# Fitting an antibody to a charged patch on HPr

How do you grip a surface that water already suits so well? Our site on the bacterial phosphocarrier protein HPr is rich in charged side chains, and a binder that covers them must make up for the water they lose.

The target: MKLEKSITIINKLGLHARAASKLVGTASRFESKIILNRSGQEADAKSIMSVLMLAASQGTELQITIKGADAEEAWDHVATLINNRFDEDE

The starting antibody Fv: VH: QVQLVQSGAEVKKPGASVKVSCKASGYTFTDHYMNWVRQAPGQGLEWMGDIYPENGDTQYDKKFQGRVTMTRDTSISTAYMELSRLRSDDTAVYYCARNATPRNPLGTFDVWGQGTTVTVSS VL: DIQMTQSPSFLSASVGDRVTITCRASQGISYFLAWYQQKPEKAPKRLIYAARSRPSGVPSRFSGSGSGTEFTLTISSLQPEDFATYYCQQYESLPTTFGQGTKLEIK

Co-folded model of the target and the binder:
């Protein structure tokens, strides 16, 4: 199964170290491959260094490609985390 | 092709120790937690603990804490489980099982060894 | 620790039957539930992970459903090779725990 989704980073600090660590922790629970894309720059959502190198700030739109049998569950958890601002107050 | 091959059956007396080996092939041994699961005759599956071969970190179920030691030798891609002070109710088949999710202790077991029967009797 | 309770413990059925096995968690585990099949004198084989995801090579007659605390494994049309013992596993938290098993026998 393959999902292609778009999502916007909405927390004030963006994908800084703490937010990136939470994203990697969430994505790593799933067997699907999860690839983030920022304007052509790809990152493995299961690699902390890959995610940090995107330098995605507040307002950045990401394309997310998820391939695998658990792709729908992976999207649900990743989207929830991002839309809850990585559990940050702002 | 991912494969886990375990050492052969063991017969032990109460009070002894047993060490079971599990040789991995077909994947990067250091990337996946290795789990040990046992099954007594006619009973269900019981998780004993895991080891992360990259650094040797272990986690043991409280039932086995103090009696189990899990180790590995990365040069030969082999994991070990040693159980000491054996009792008759330690008679079981002991399995090694690879965590399907790289670098994560939480996951399912996608590859299992063939099992090692350990019999503890007087 | 999260306790996993399967029902039924034993199930007798015929080739071609549709069967359902259930697994209940003592607390919420989201979707972090797997199903295994074990034949006599063999290691378990993974059938389902993430509650409903089927690995490559597992027949489509096996399906999983549920979330939270209640989960089911369904075999839509039993085949002779499906007579085995089935286990659920929660992997939401350590220690990972298994249900006590459901033995599926030929009627």
């Amino acid at each position: 199964m393959k999902l292609e989704k778009s999502i916007t980073i909405i927390n004030k600090l963006g994908l800084h170290a703490r937010a990136a660590s939470k994203l990697v922790g969430t994505a790593s629970r799933f067997e699907s491959k999860i690839i983030l894309n920022r304007s052509g720059q790809e990152a493995d959502a299961k690699s902390i260094m890959s995610v940090l190198m995107l330098a995605a700030s507040q307002g950045t739109e990401l394309q997310i490609t998820i391939k695998g049998a658990d792709a729908e569950e992976a999207w649900d958890h990743v989207a929830t985390l991002i839309n809850n601002r990585f559990d940050e107050d702002e | 092709q991912v494969q886990l091959v375990q050492s052969g059956a063991e017969v032990k007396k109460p009070g002894a120790s047993v060490k079971v080996s599990c040789k991995a092939s077909g994947y990067t041994f250091t990337d996946h937690y290795m789990n040990w699961v046992r099954q007594a005759p006619g009973q269900g599956l019981e998780w004993m603990g895991d080891i992360y071969p990259e650094n040797g970190d272990t986690q043991y179920d409280k039932k086995f804490q103090g009696r189990v030691t899990m180790t590995r030798d990365t040069s030969i891609s082999t994991a070990y489980m040693e159980l000491s002070r054996l009792r008759s109710d330690d008679t079981a088949v002991y399995y090694c099982a690879r965590n399907a999710t790289p670098r994560n202790p939480l996951g399912t077991f996608d590859v299992w060894g063939q099992g090692t029967t350990v019999t503890v009797s007087s | 620790d999260i306790q996993m309770t399967q029902s039924p413990s034993f199930l007798s059925a015929s080739v071609g039957d549709r069967v359902t096995i259930t697994c209940r968690a003592s607390q919420g585990i989201s979707y972090f539930l797997a199903w295994y099949q074990q034949k006599p004198e063999k290691a378990p084989k993974r059938l389902i992970y993430a509650a409903r995801s089927r690995p490559s090579g597992v027949p489509s007659r096996f399906s999983g459903s549920g979330s939270g605390t209640e989960f089911t494994l369904t075999i839509s049309s039993l085949q002779p090779e499906d007579f085995a013992t089935y286990y659920c596993q929660q992997y939401e938290s350590l220690p990972t725990t298994f249900g006590q098993g459901t033995k599926l026998e030929i009627k």

Every structure and binding change we discuss is a computational prediction, not an observation. Numbering is sequential along each chain. Antibody residues are marked heavy or light, and the rest are HPr's. Each step modifies the best design so far, the reference, and its replacements carry forward only if predicted binding improves.

## Around Ser28 and Arg29

We begin with phenylalanine in place of heavy Asn104, which hydrogen-bonds to the Ser28 backbone. The replacement is predicted to make an about equivalent binder. The ring lies against Ser28 and Arg29, so packing may roughly repay the lost bond.

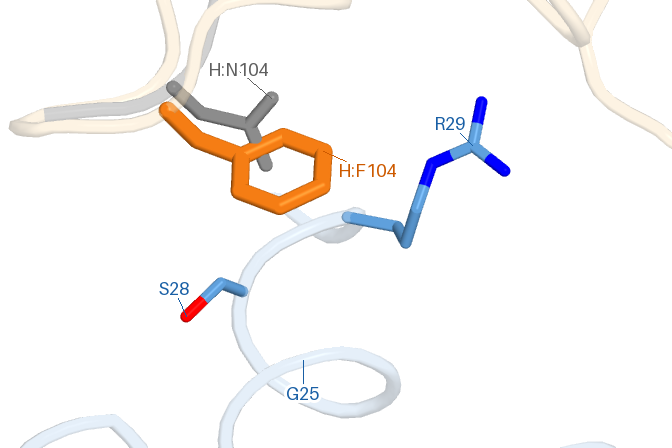
Phenylalanine in place of heavy Asn104 near Ser28 and Arg29, with the old side chain gray, the new orange and target residues blue. Each close-up shows one of several predicted models, with close polar atoms joined by dashes; the text goes by what most predictions agree on, which may be fewer bonds.

Next come alanine in place of light Phe32, phenylalanine in place of light Arg54 and aspartate in place of light Tyr91. The originals respectively rest on Arg29 and Phe30, graze Ala69, and make a backbone hydrogen bond to Arg29. Together, the replacements greatly loosen predicted binding. No reliable pose emerges, perhaps because two aromatic rings are gone.

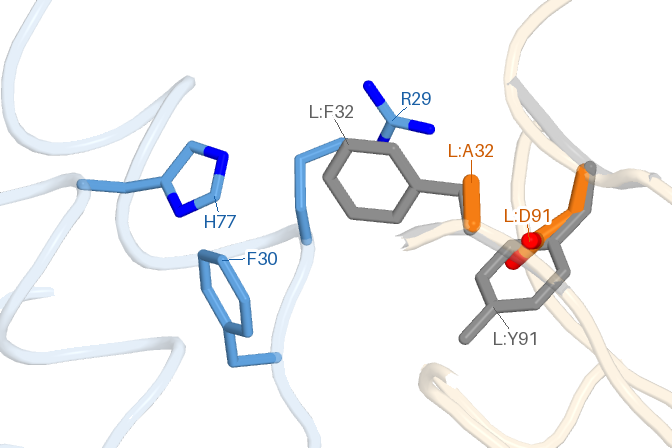
Alanine at light 32 and aspartate at light 91, overlaid on the reference pose near Arg29, Phe30 and His77.

## The light chain, from Arg29 to Glu73

Now take valine in place of light Phe32 and glycine in place of light Tyr91, both partners of Arg29, plus lysine in place of light Arg52, which salt-bridges Glu73. With these, predicted binding weakens sharply. The contacts are uncertain, but lysine keeps the charge, so lost shape is a plausible cause.

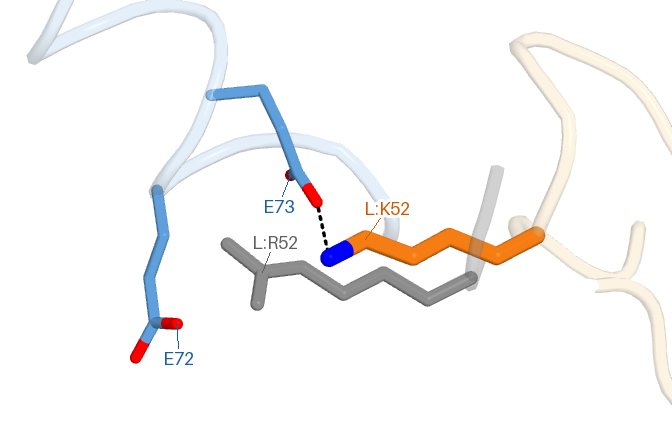
Lysine in place of light Arg52, near Glu72 and Glu73.

The same lysine now joins arginine in place of light Tyr49, which touches Glu31 and Asp70, and threonine in place of light Ser53, which hydrogen-bonds to the backbone of Ala69 and Asp70. We get a far poorer predicted binder, with no dependable pose. Adding positive charge near acids is apparently not enough.

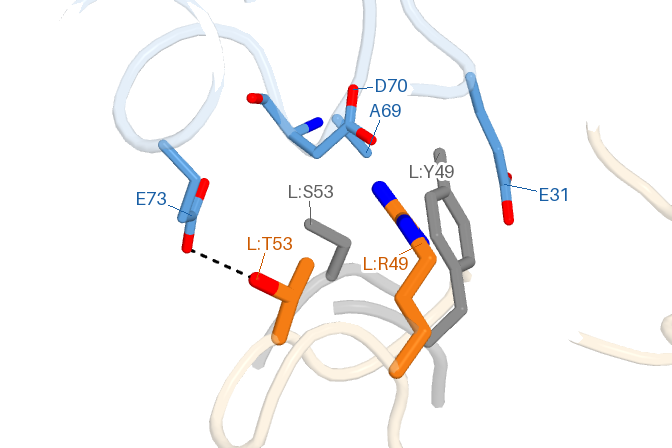
Arginine at light 49 and threonine at light 53, near Glu31, Ala69 and Asp70.

Consider glutamine in place of light Phe32 and tyrosine in place of light Arg52, changing partners of Arg29, Phe30 and Glu73. The pair greatly loosens computed binding. The geometry is unresolved, and either the lost ring or the lost charge could be responsible.

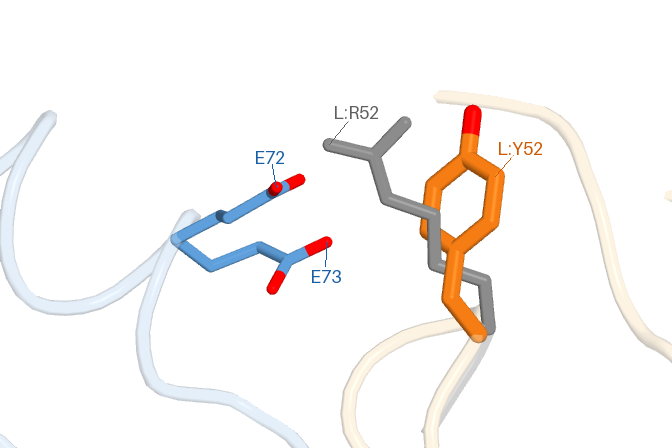
Tyrosine in place of light Arg52, overlaid on the reference pose near Glu72 and Glu73.

What about just tyrosine in place of light Phe32, against Arg29 and Phe30? With this one added hydroxyl, predicted binding weakens drastically. The antibody cannot be placed confidently, but the ring may occupy a snug spot with no room for a polar tip.

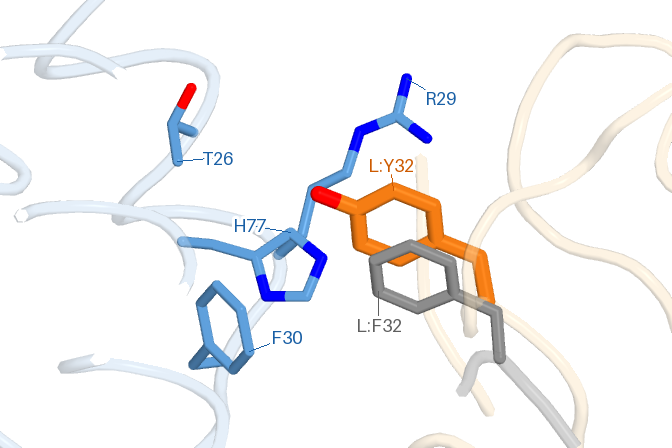
Tyrosine in place of light Phe32, near Arg29, Phe30 and His77.

The next step puts tyrosine in place of light Ser30, which hydrogen-bonds to His77, phenylalanine in place of light Arg52, at Glu73, and glutamine in place of light Ser53, at Ala69 and Asp70. This makes a much poorer binder in the prediction. No clear pose results, possibly because several polar contacts are disturbed at once.

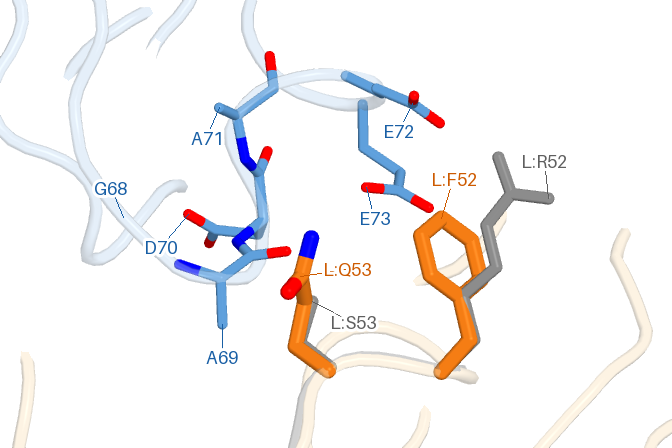
Phenylalanine at light 52 and glutamine at light 53, overlaid on the reference pose near Ala69, Asp70 and Glu73.

## The heavy chain at Ser28

We return to phenylalanine in place of heavy Asn104, the partner of Ser28, adding aspartate in place of heavy Tyr52, which has no steady target contact. The pair tightens predicted binding and becomes the reference. The ring again meets Ser28 and Arg29. Heavy Ala100 gains contact with Glu31 and light Tyr49 with Ala69, while light Ser53 loses its bond to Asp70. Since phenylalanine alone is neutral, the aspartate seems to matter, though no direct contact explains why.

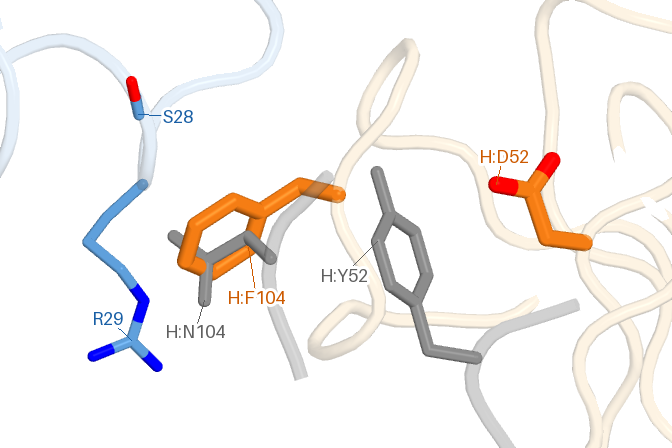
Phenylalanine at heavy 104 and aspartate at heavy 52, with Ser28 and Arg29.

Now try leucine in place of heavy Phe104 and aspartate in place of light Phe32, two rings that touch Arg29. With both, predicted binding weakens severely, leaving no trustworthy pose. Arg29 may be better served by flat surfaces than by an opposite charge.

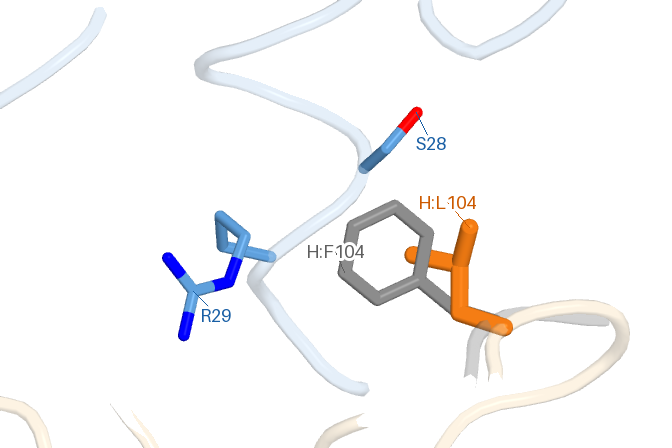
Leucine in place of heavy Phe104, overlaid on the reference pose near Ser28 and Arg29.

Then comes isoleucine alone in place of heavy Phe104, which covers Ser28 and Arg29. It makes a poorer predicted binder. Isoleucine reaches only Ser28, and heavy Ala100 loses Glu31. The branched chain probably cannot match the ring's reach.

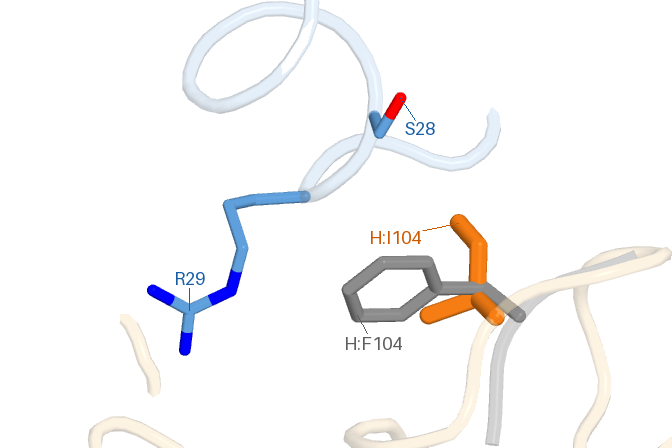
Isoleucine in place of heavy Phe104, near Ser28 and Arg29.

## Around Ala69, Asp70 and Glu73

Here we put lysine in place of light Ala50, which only brushes Glu73. The replacement greatly loosens modelled binding. We have no settled pose, but crowding may outweigh any attraction to the nearby acids.

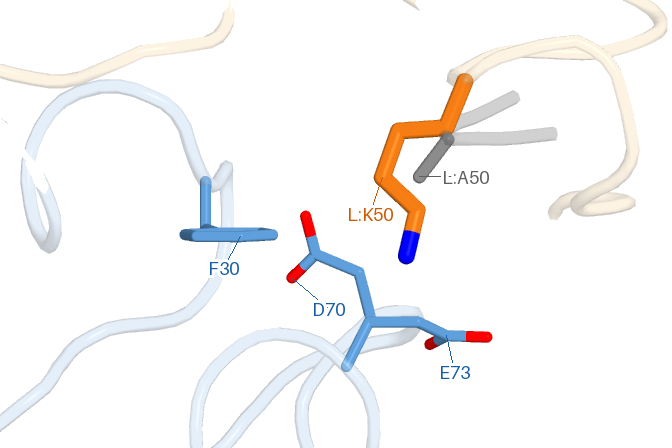
Lysine in place of light Ala50, near Phe30, Asp70 and Glu73.

Next are aspartate in place of heavy Leu106, which leans on Arg29, and lysine in place of light Ser53, which touches Asp70. With these, predicted binding weakens sharply and the arrangement becomes uncertain. The charges look complementary, but stripping their water may cost more than pairing returns.

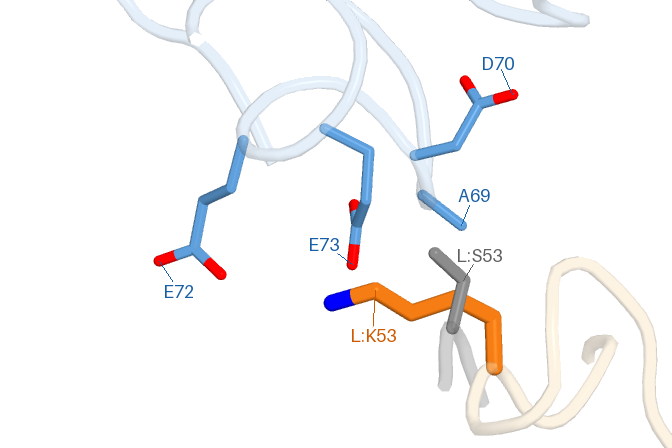
Lysine in place of light Ser53, near Ala69, Asp70 and Glu73.

Now take valine in place of heavy Thr101, which skims Ser28 through Glu31, alanine in place of light Ser53, against Asp70, and leucine in place of light Arg54, which grazes Ala69. They make a far better predicted binder, our new reference. Valine packs against Glu31, alanine against Ala69 and Asp70, and leucine still only grazes Ala69. Light Phe32 gains His77, while light Tyr49 loses Ala69. Nonpolar packing probably helps, though we cannot credit any single replacement.

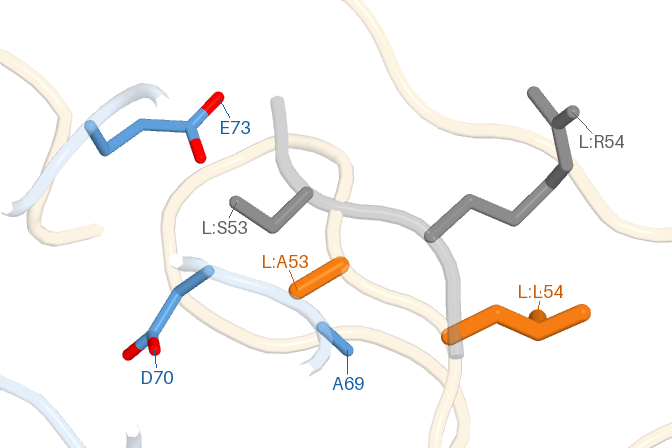
Alanine at light 53 and leucine at light 54, near Ala69, Asp70 and Glu73.

We follow with isoleucine in place of heavy Met34, which lacks steady target contact, serine in place of heavy Phe104, at Ser28 and Arg29, and lysine in place of light Ala53, at Ala69 and Asp70. These greatly loosen predicted binding. Yet serine hydrogen-bonds to the Ser28 backbone, and lysine keeps the packing, bonds to the Ala69 backbone and salt-bridges Glu73. Isoleucine gains no contact. The new polar bonds may not repay the lost ring and displaced water.

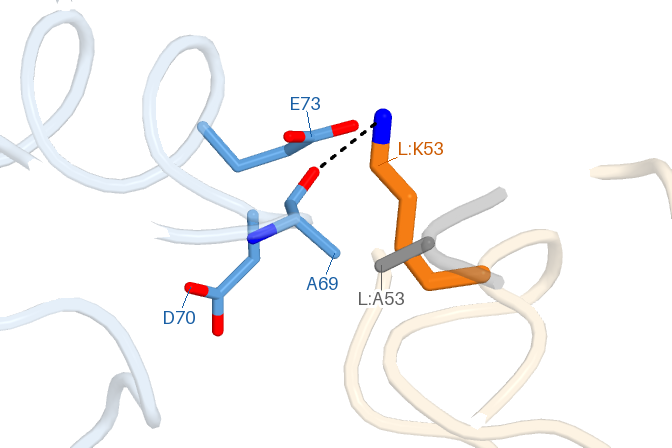
Lysine in place of light Ala53, near Ala69, Asp70 and Glu73.

## Both chains around Glu31

Consider threonine in place of light Tyr49, a framework residue lying against Glu31 and Asp70. With it, predicted binding improves, and this becomes the reference. Threonine touches Ala69, heavy Val101 gains Arg29 and Phe30, and heavy Pro102 gains Glu31. Meanwhile light Phe32 loses His77, light Ala53 loses its packing against Ala69, and light Arg52 loses a salt bridge to Glu72. The smaller side chain may let the heavy loop settle closer.

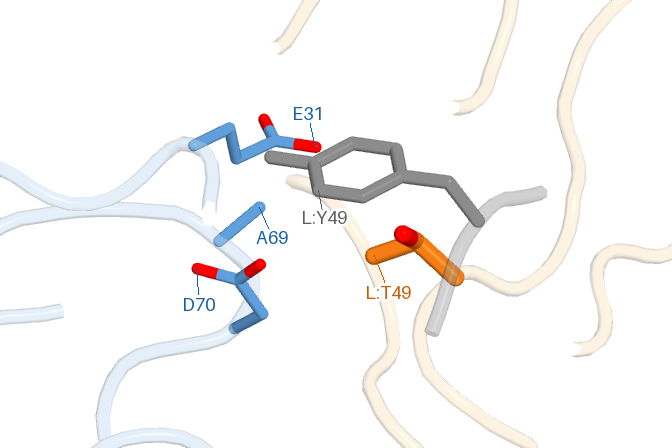
Threonine in place of light Tyr49, near Glu31, Ala69 and Asp70.

Now put glycine in place of heavy Val101, which spans Arg29 through Glu31, phenylalanine in place of light Ala53, which skims Ala69 and Asp70, and aspartate in place of light Glu92, whose backbone bonds to Arg29. The result is a far poorer predicted binder with no convincing pose. Lost packing, a floppier loop or crowding could each contribute.

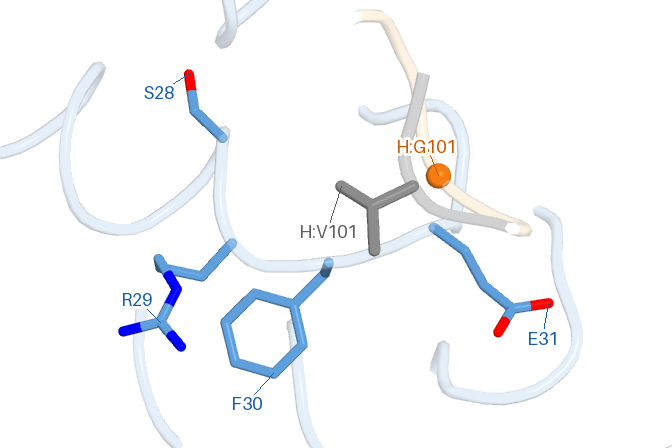
Glycine in place of heavy Val101, overlaid on the reference pose near Arg29, Phe30 and Glu31.

## The whole interface

The best design carries heavy Asp52, Val101 and Phe104 with light Thr49, Ala53 and Leu54. It is predicted to bind far better than the start, through a confidently modelled interface.

Its sequence: VH: QVQLVQSGAEVKKPGASVKVSCKASGYTFTDHYMNWVRQAPGQGLEWMGDIDPENGDTQYDKKFQGRVTMTRDTSISTAYMELSRLRSDDTAVYYCARNAVPRFPLGTFDVWGQGTTVTVSS VL: DIQMTQSPSFLSASVGDRVTITCRASQGISYFLAWYQQKPEKAPKRLITAARALPSGVPSRFSGSGSGTEFTLTISSLQPEDFATYYCQQYESLPTTFGQGTKLEIK

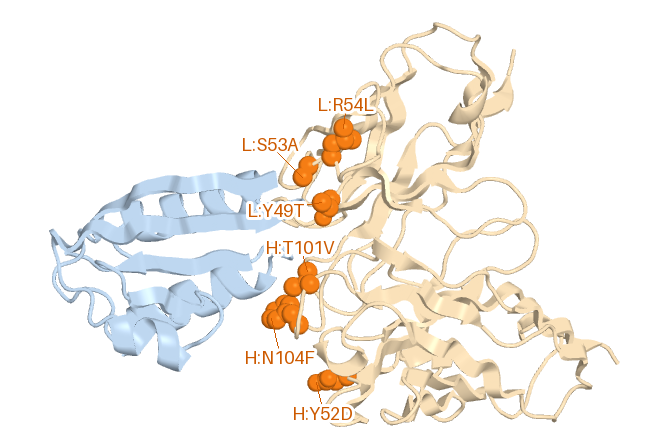
The final complex, with HPr pale blue, the antibody pale orange and changed side chains as orange spheres.

So what does HPr want? Around Arg29, Phe30 and Glu31, the predictions favor nonpolar packing from light Phe32 and heavy Ala100, Val101, Pro102 and Leu106, with phenylalanine preferred to isoleucine at heavy 104. The favored designs also keep their polar anchors: light Arg46 to Glu31, light Arg52 to Glu73, light Ser30 to His77, and the light Tyr91 backbone to Arg29.

Near Ala69 and Glu73, the predictions favor small side chains: threonine at light 49 and alanine at light 50 and 53. They argue against even a hydroxyl on light Phe32, against lysine at light 50 and, from combined replacements only, against bulk at light 53. Above all, they favor a close fit over adding a charge simply because its opposite lies nearby.